# Antibody substitutions at a mixed polar and nonpolar site on a Bacillus DUF1934 protein

The site on this DUF1934 domain-containing protein, from an unclassified Bacillus, posed a problem of mixed chemistry. Its strands placed lysines, an arginine and a glutamate among aromatic rings and a methionine, so an antibody had to accommodate charged groups and nonpolar surface side by side. All structures and binding outcomes described here were computed, and none was measured.

Target sequence: MTMQNTDKQDVKVKLNTKISNGDETDTYEIVTSGTTFTKGNALYLQYTEEDDNGKTYTTLKFKEADALLMRSGVVKMRQVFSLSEVTNGHYESIYGTMATQTRTKLISHLWDEKKREGKFLFDYELFMQGNLLGQYEMVITYKEVT

Starting antibody Fv: VH: QVQLQESGAELVRPGASVKLSCKASGYTFTDHDMNWVKQRPGQGLEWIGNIDPSNGKTNYNQKFKDKATLTVDKSSNTAYIQLSSPTSEDSAVYYCTRESHLFDYWGQGTTLTVSA VL: DIQLTQSPALMSASPGEKVTMTCSASSSGLYIYWYQQKPRSSPKPWIYLTEDLLSGVPARFSGSGSGTSYSLTISSMEAEDAATYYCQQIGYDPYTFGGGTKLELK

Structure prediction before any mutation:
């Protein structure tokens, strides 16, 4: 019983990602349940993604204007968002492992106390194996449930 | 709350297949992958593999792919590991553990002894 | 496979001493998870994402590290801290653990 949930808050999570590559635009949306909590001046958002291949356990850590997106499960991934430098990461799936780089253009987090709702916005370029994969706009909204 | 109750200790002869169980309660069984971890006496922890209870799909550590078979029974919220052709190197404690961004809940462990 | 090498394998500390143990990774860019295990007990989650304590973990514990070098530190040893500590990574397939550091009360 070393884990206590007194600081954890259940939330409904909506993630929308817009991916632009030249004239092509793709969108991707997930609606799921998750939790938030604060620890050591960092805000955490945890949720599970599911697709035909299985479950991916996602943690978003936000501290001092930087962010970390970490995934485990059928997709294993580490992605750091920093306005000060291009960051290195990786993406590993059942189909293989790729080195990634992220050039972050915007990091934003807003909290609406009256609605009990938070919103993350990340604008970035993603490179895989040194090649630009696309321009990403990732919006994550989370709302406390009662 | 969340509990993982493993089956009791087993003593088997070399080569006699054995199946260990892990009964989950206190959460929705199909929402979390179940992992299995081996610990030999005086030695560290080894990840064997996991199973997604919602669809039965498995991912094995290559070291164990010819040794372990992971299954689930959704109607009883129970995960299983079957060990084929046991040898003395398979004598260990076997843990089931739930995945939720880390291994957050562990069973009490099942001791398997393979005796010549 | 990602190798996690913990050192020392065995160490002792008197009450009140500062304790530091390390976990070295064969690849950079990991976050490290720590588990505490006492005899005849299952492992307990202790530290996750390299530096963040699980609920109920005493504040005298801390985790740190980056690149290939990670550590668990106890600022002032207590008798109850005697245990074996394992580091883990779940960012690469297969999931791997370190070999453990056994911490004994001197």
């Amino acid at each position: 019983m070393t884990m206590q949930n007194t600081d954890k808050q259940d939330v409904k999570v909506k993630l929308n990602t817009k991916i632009s590559n030249g004239d092509e635009t793709d969108t991707y949306e997930i609606v799921t349940s998750g939790t938030t909590f604060t620890k050591g001046n960092a805000l955490y958002l945890q949720y599970t993604e599911e697709d035909d291949n299985g479950k991916t356990y996602t943690t978003l850590k936000f501290k001092e204007a930087d962010a970390l997106l970490m995934r485990s499960g059928v997709v294993k991934m580490r992605q750091v968002f920093s306005l000060s430098e291009v960051t290195n990461g990786h993406y590993e799936s059942i189909y293989g492992t790729m080195a990634t780089q992220t050039r972050t253009k915007l990091i934003s987090h807003l909290w609406d106390e009256k609605k009990r709702e938070g919103k993350f916005l990340f604008d970035y370029e993603l490179f895989m194996q040194g090649n630009l994969l696309g321009q990403y706009e990732m919006v994550i909204t989370y709302k406390e449930v009662t | 709350q969340v509990q993982l109750q493993e089956s009791g200790a087993e003593l088997v002869r070399p080569g006699a297949s054995v199946k260990l169980s892990c009964k989950a309660s206190g959460y929705t069984f199909t929402d979390h992958d179940m992992n299995w971890v081996k610990q030999r006496p005086g030695q560290g922890l080894e990840w064997i593999g996991n199973i997604d209870p919602s669809n039965g799909k498995t991912n094995y550590n290559q070291k164990f792919k010819d040794k372990a078979t992971l299954t689930v029974d959704k109607s009883s919220n129970t995960a299983y590991i079957q060990l084929s052709s046991p040898t003395s190197e398979d004598s260990a404690v076997y843990y089931c553990t739930r995945e939720s961004h880390l291994f957050d809940y562990w069973g009490q462990g099942t001791t398997l002894t393979v005796s010549a | 496979d990602i190798q996690l090498t913990q050192s020392p394998a065995l160490m002792s500390a008197s009450p009140g001493e500062k304790v530091t143990m390390t976990c070295s990774a064969s690849s950079s860019g990991l976050y490290i998870y720590w588990y505490q295990q006492k005899p005849r007990s299952s492992p307990k989650p202790w530290i996750y994402l390299t530096e963040d304590l699980l609920s109920g973990v005493p504040a005298r514990f801390s985790g740190s590290g980056s690149g290939t070098s990670y550590s668990l530190t106890i600022s002032s040893m207590e008798a109850e801290d005697a245990a074996t500590y394992y580091c883990q990574q779940i960012g690469y397939d297969p999931y791997t653990f370190g070999g453990g550091t056994k911490l004994e009360l001197k």

Antibody residues carry the prefix H: for the heavy chain or L: for the light chain, and residues without a prefix belong to the target. Numbering is sequential along each chain. Each step was compared with the parent, the best design up to that point.

## Step 1: H:K57->R

In CDR-H2, H:K57 formed a hydrogen bond with the backbone of target D52. Arginine was predicted to be neutral, and the parent was kept. The new side chain lay against N53 and bonded to its backbone instead, apparently trading one loop contact for another of similar value.

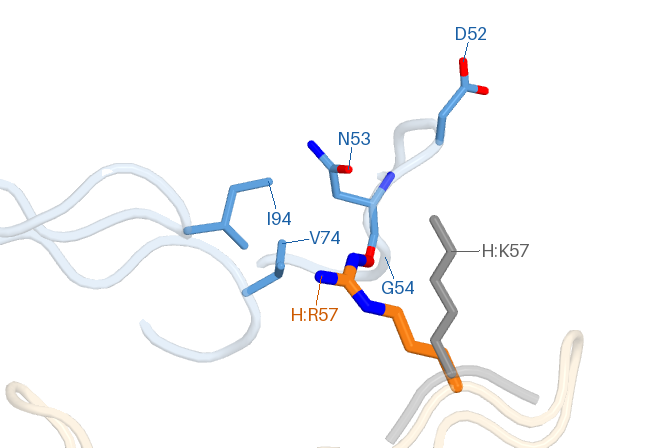
H:K57->R near target D52, N53 and G54, with the old side chain in gray, the new one in orange and target residues in blue. Only one of the repeated predictions is pictured each time, with dashes for its possible hydrogen bonds; the text goes by what most predictions agree on, which may be fewer bonds.

## Step 2: H:H101->T

H:H101, in CDR-H3, rested against Q46, Y47, Y57 and T58 and hydrogen-bonded to T59. Predicted affinity decreased with threonine, which was not adopted. Only the contacts with Q46 and Y57 survived, suggesting that the short, branched side chain could not span the neighboring strands as the imidazole ring had.

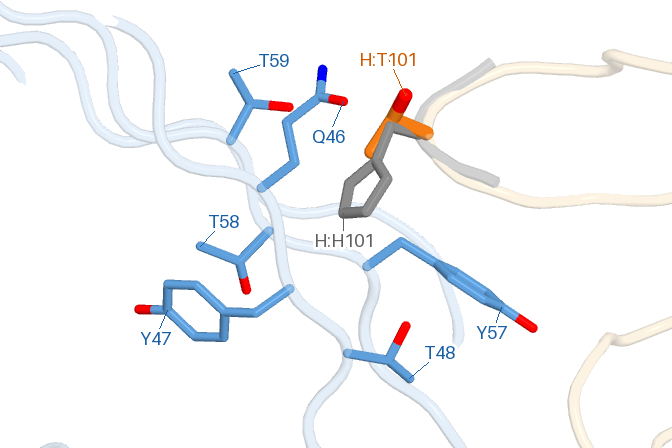
H:H101->T with target Q46, Y47, Y57, T58 and T59.

## Step 3: H:S54->W

The CDR-H2 residue H:S54 made a hydrogen bond to K55. Its replacement by tryptophan was predicted to be strongly deleterious and was discarded. The indole only grazed E50 and K55, and the hydrogen bond was gone. A large ring was probably hard to accommodate beside these charged groups, where it found little surface to cover.

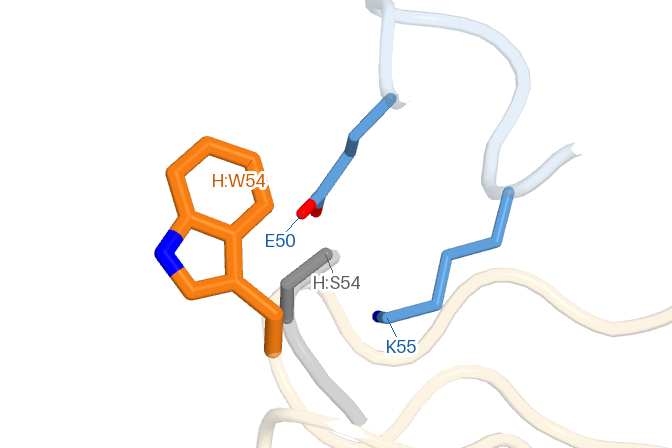
H:S54->W beside target E50 and K55.

## Step 4: L:D52->Y

In CDR-L2, L:D52 lay against Y44, hydrogen-bonded to it and formed a salt bridge with K61. Tyrosine lowered predicted affinity, so the parent stood. The new residue contacted K39 and Y44 and still bonded to Y44, but the salt bridge was lost. Elsewhere, L:D93 gained contact with E92. The long, rigid phenol may have fitted too awkwardly for its contacts to pay off.

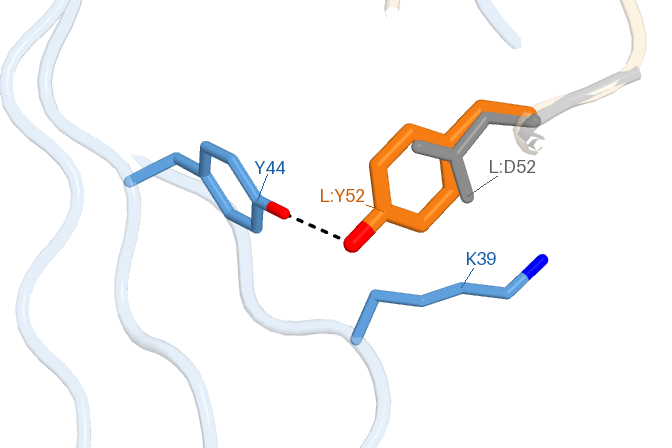
L:D52->Y near target K39 and Y44, with the old binder laid onto the new pose.

## Step 5: L:D93->R

L:D93, in CDR-L3, sat against K76 in a salt bridge. It also made a backbone hydrogen bond to E92, whose like charge lay close by. Arginine caused a large decrease in predicted affinity and was rejected. The variant could not be placed reliably, so its contacts were unknown. Reversing the charge plausibly turned attraction to K76 into repulsion, outweighing any relief near E92.

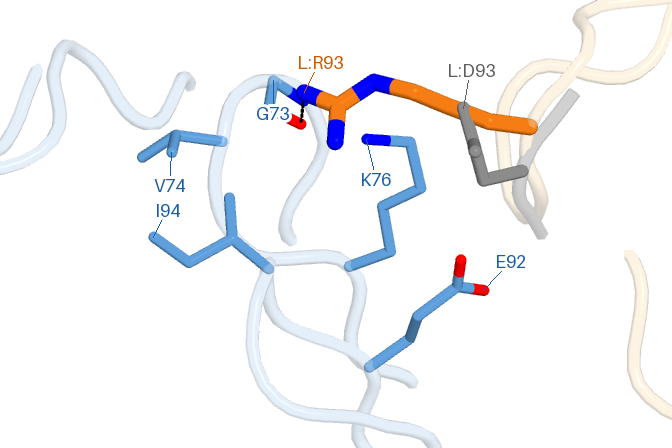
L:D93->R with target G73, K76 and E92.

## Step 6: L:D52->L

This substitution again removed the aspartate that engaged Y44 and K61. Leucine was predicted to be beneficial, and the variant became the parent. L:L52 nestled against F37, K39 and Y44, while neighboring L:E51, already paired with K61, gained a hydrogen bond to Y44. Farther away, L:D93 exchanged its backbone bond to E92 for a packing contact.

Leucine probably suited the patch formed by two aromatic rings and the aliphatic stem of a lysine, leaving L:E51 to satisfy the polar groups. Tyrosine had gained neither the F37 contact nor the L:E51 bond, which suggested that shape mattered beyond the removal of charge.

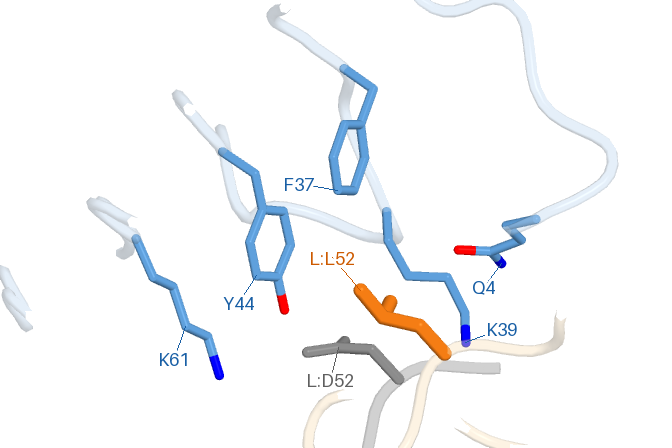
L:D52->L among target F37, K39, Y44 and K61.

## Step 7: H:H32->Y

H:H32, in CDR-H1, made only marginal contact with K55 and Y57. Predicted affinity fell sharply with tyrosine, and histidine was retained. The new ring was equally peripheral, but H:D33 lost its packing and a hydrogen bond with Y57, and H:S54 lost its bond to K55. Backbone bonds appeared from H:E99 to Y57 and from L:D93 to E92. The larger ring may have displaced the surrounding loops, although these exchanges did not clearly explain the size of the penalty.

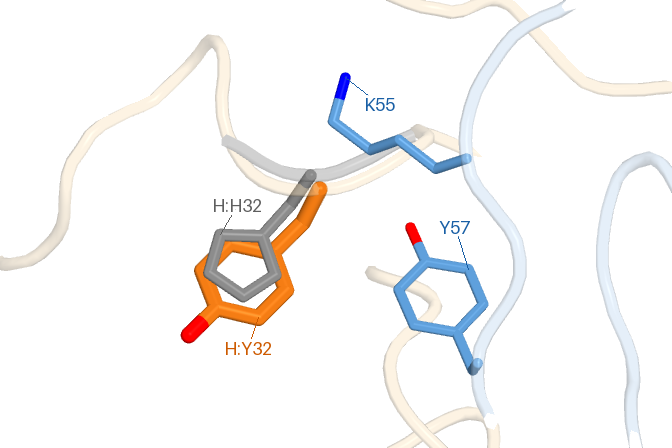
H:H32->Y beside target K55 and Y57.

## Step 8: H:Y105->M

H:Y105, in CDR-H3, had no persistent contact with the target. Methionine left predicted affinity essentially unchanged and was not carried forward. It found no stable partner either, consistent with a position outside the core of the interface.

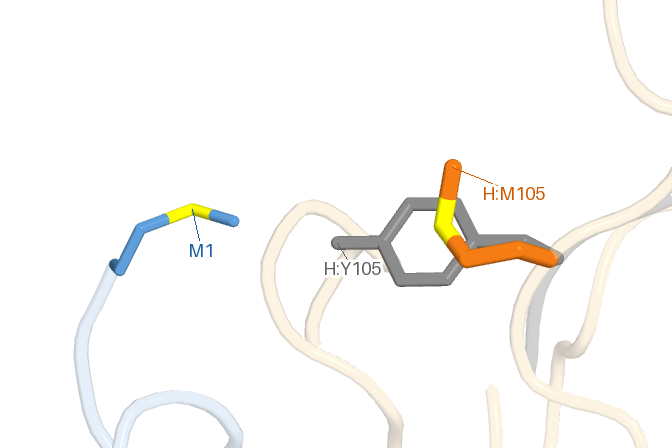
H:Y105->M with target M1.

## Step 9: L:D93->P

In the current parent, L:D93 touched both K76 and the like-charged E92, and kept its salt bridge to K76. Proline was predicted to be highly deleterious, leaving the parent in place. No dependable binding geometry emerged. Proline could have distorted CDR-L3, but loss of the carboxylate facing K76 was the simplest explanation shared with the arginine variant.

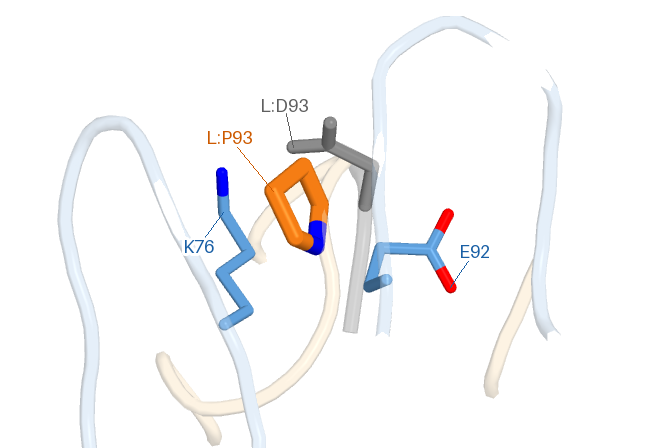
L:D93->P near target K76 and E92, with the variant laid onto the earlier design's pose.

## Step 10: L:E51->F and L:Y92->F

L:E51, in CDR-L2, hydrogen-bonded to Y44 and formed a salt bridge with K61. L:Y92, in CDR-L3, lay against H90 and T97 and hydrogen-bonded to H90. Together, the two phenylalanines greatly decreased predicted affinity, and neither was kept. The modelled complex was too uncertain for contacts to be assigned. Both substitutions removed polar groups with target partners, including the remaining carboxylate paired with K61, but their separate costs could not be resolved.

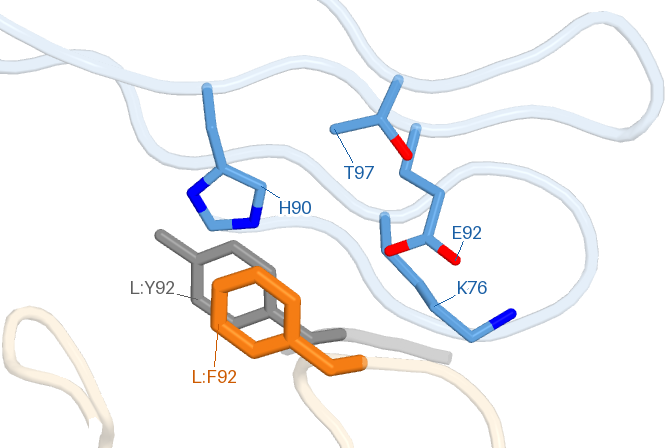
L:Y92->F with target K76, H90, E92 and T97.

## Step 11: L:Y95->W

The CDR-L3 residue L:Y95 leaned on K76 and hydrogen-bonded to the backbone of G73. Tryptophan was predicted to be strongly deleterious and was dropped. It preserved the K76 contact but not the G73 bond. H:D33 lost its hold on Y57 and paired with K55, while L:L49 gained contact with T59 and L:Y92 with E92. Changes across both chains suggested that the bulkier indole had shifted how the antibody sat on the target.

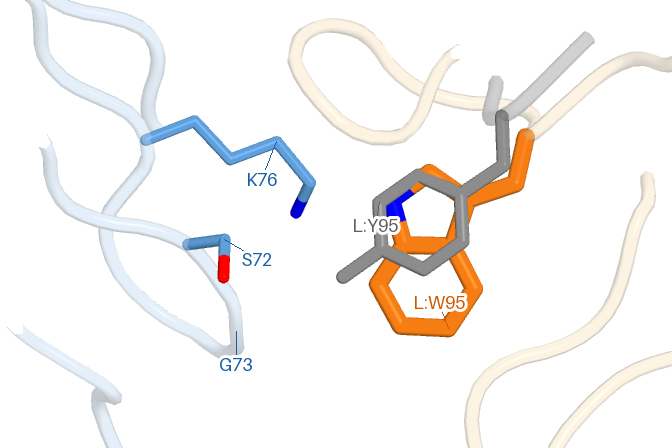
L:Y95->W near target S72, G73 and K76.

## Step 12: L:Y31->D

In CDR-L1, the ring of L:Y31 covered L68, M70 and R78. Predicted affinity increased with aspartate, and this design became the parent. L:D31 gave up L68, stayed against M70 and formed a salt bridge with R78. Elsewhere, H:S54 gained a hydrogen bond to E50, and L:L49 lost contact with Y44. Pairing a carboxylate with the arginine was probably worth more than the aromatic packing it replaced.

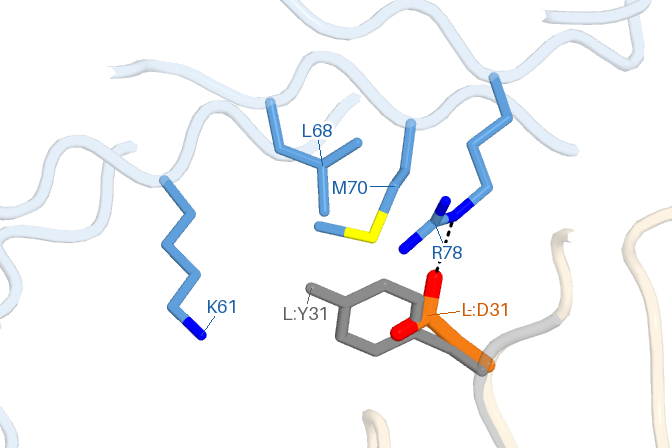
L:Y31->D among target K61, L68, M70 and R78.

## Step 13: L:L30->M

The adjacent CDR-L1 residue, L:L30, only brushed R78. The change to methionine was predicted to be neutral, so leucine stayed. Methionine engaged R78 no more closely, although H:D52 gained contact with K55 and the charges of L:D93 and E92 moved apart. Exchanging similar nonpolar side chains at the rim apparently mattered little.

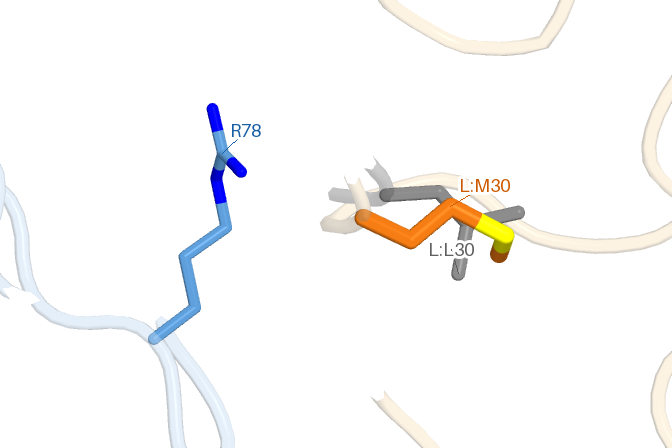
L:L30->M beside target R78.

## Step 14: L:Y48->F and L:L49->V

The framework residue L:Y48 touched M3, and L:L49, in CDR-L2, touched T59 and M70. Predicted affinity was about the same after the double substitution, and the parent was retained. L:F48 reached both M1 and M3, whereas the shorter L:V49 kept only M70. In addition, L:L53 settled against Q4 with a hydrogen bond between their backbones, and H:D52 gained contact with K55. Gains and losses may have cancelled, or each may have been small.

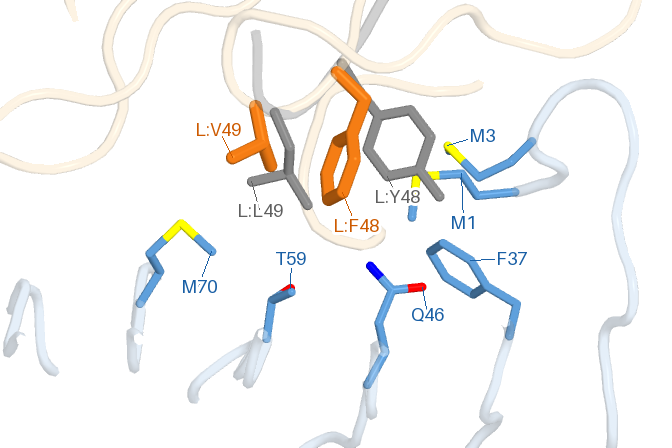
L:Y48->F and L:L49->V with target M1, M3, T59 and M70.

## Step 15: H:D33->S and L:L53->M

H:D33, in CDR-H1, lay against Y57 and bonded to it through both backbone and side chain. L:L53, in CDR-L2, had only a glancing contact with M3. The pair was predicted to be beneficial, and both substitutions entered the parent.

H:S33 made no lasting target contact, while L:M53 rested on Q4 and formed a hydrogen bond between their backbones. H:E99 gained a backbone bond to Y57, and H:K57 switched its bond from target D52 to N53. H:S54 lost its bond to E50, but H:D52 was no longer close to that residue's like charge. Reduced repulsion or closer engagement of the target's N-terminal segment could have helped. Neither substitution was tested alone, and similar Q4 contacts had brought no predicted gain in step 14.

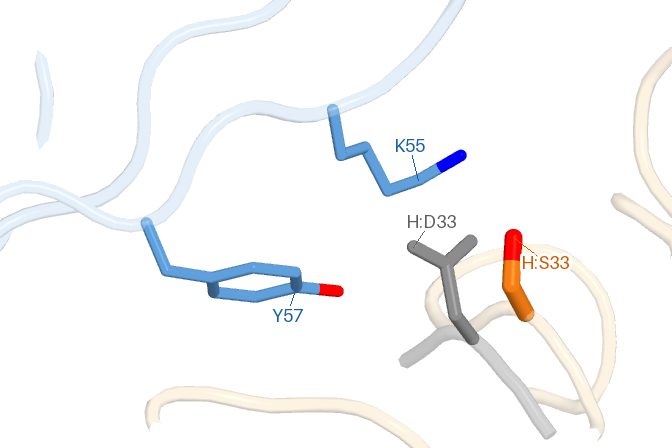
H:D33->S near target K55 and Y57.

## Step 16: H:S100->M and L:I90->S

H:S100, in CDR-H3, lay at the edge of contact with Y57 and S72, while L:I90, in CDR-L3, pressed against S72. The combination produced a large decrease in predicted affinity and was rejected. H:M100 reached M1 and Y57, and L:Y48 also gained M1. However, L:S90 only skimmed S72 and K76, and H:H101 lost contact with Q46. Crowding of CDR-H3, a gap left by the isoleucine, or both could have been responsible.

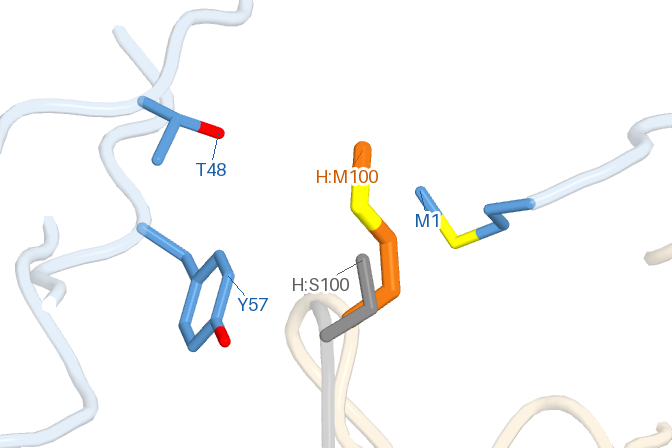
H:S100->M with target M1, T48 and Y57.

## Step 17: H:Y105->N

In this parent, H:Y105 lay against M1 and hydrogen-bonded to its backbone. Asparagine was predicted to be neutral and was not adopted. It had no stable target partner, and both L:Y48 and L:S55 lost contact with M3. These contacts therefore seemed to contribute little, perhaps because the end of the target chain was mobile.

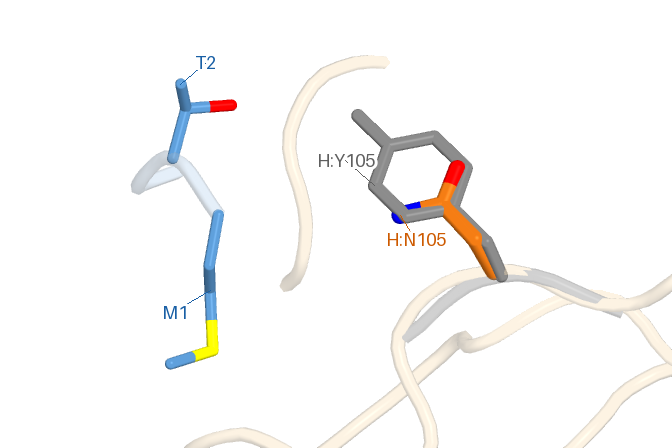
H:Y105->N beside target M1 and T2.

## The design combining H:D33->S, L:Y31->D, L:D52->L and L:L53->M

The best design was the parent established in step 15, which included the substitutions from steps 6 and 12. Its predicted affinity was far above that of the starting antibody, and its interface was modelled with confidence.

Final antibody Fv: VH: QVQLQESGAELVRPGASVKLSCKASGYTFTDHSMNWVKQRPGQGLEWIGNIDPSNGKTNYNQKFKDKATLTVDKSSNTAYIQLSSPTSEDSAVYYCTRESHLFDYWGQGTTLTVSA VL: DIQLTQSPALMSASPGEKVTMTCSASSSGLDIYWYQQKPRSSPKPWIYLTELMLSGVPARFSGSGSGTSYSLTISSMEAEDAATYYCQQIGYDPYTFGGGTKLELK

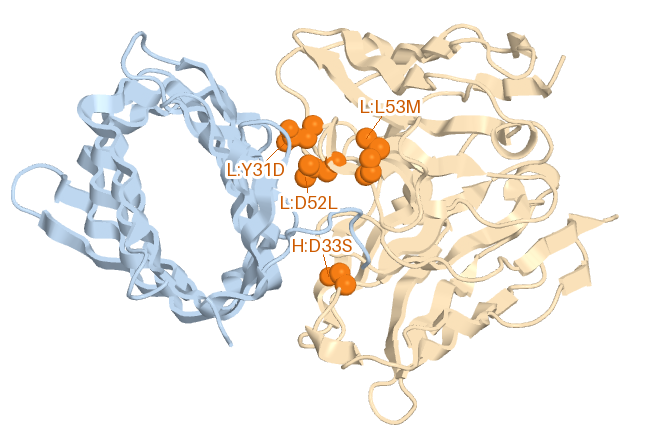
The whole final complex, with the target in pale blue, the binder in pale orange and the side chains that differ from the start as orange spheres.

## What the predictions favored

The predictions favored carboxylates opposite the target's basic residues: L:D31 at R78, L:E51 at K61, L:D93 at K76 and H:D52 at K55. Single substitutions supported L:D31 and L:D93, whereas L:E51 was changed only in a pair and H:D52 was never varied. The patch of F37, K39 and Y44 instead favored a medium-sized aliphatic side chain, with L:L52 preferred over aspartate or tyrosine.

Rings carried much of the remaining interface, with H:H101 across Q46, Y57 and T58, H:H32 at Y57, L:Y92 at H90 and L:Y95 at K76. H:S33 and L:M53 were favored as a pair, while H:K57, H:Y105 and L:L30 tolerated the alternatives tried.

The predictions argued against larger rings at H:H32, H:S54 and L:Y95, against shortening H:H101, and against removing the acid at L:D93. They also disfavored stripping the polar groups from L:E51 and L:Y92 together, and enlarging H:S100 while shrinking L:I90. Overall, the preferred binder met the target's positive charges with acids, covered its aromatic patch with leucine and avoided added aromatic bulk in the contact loops.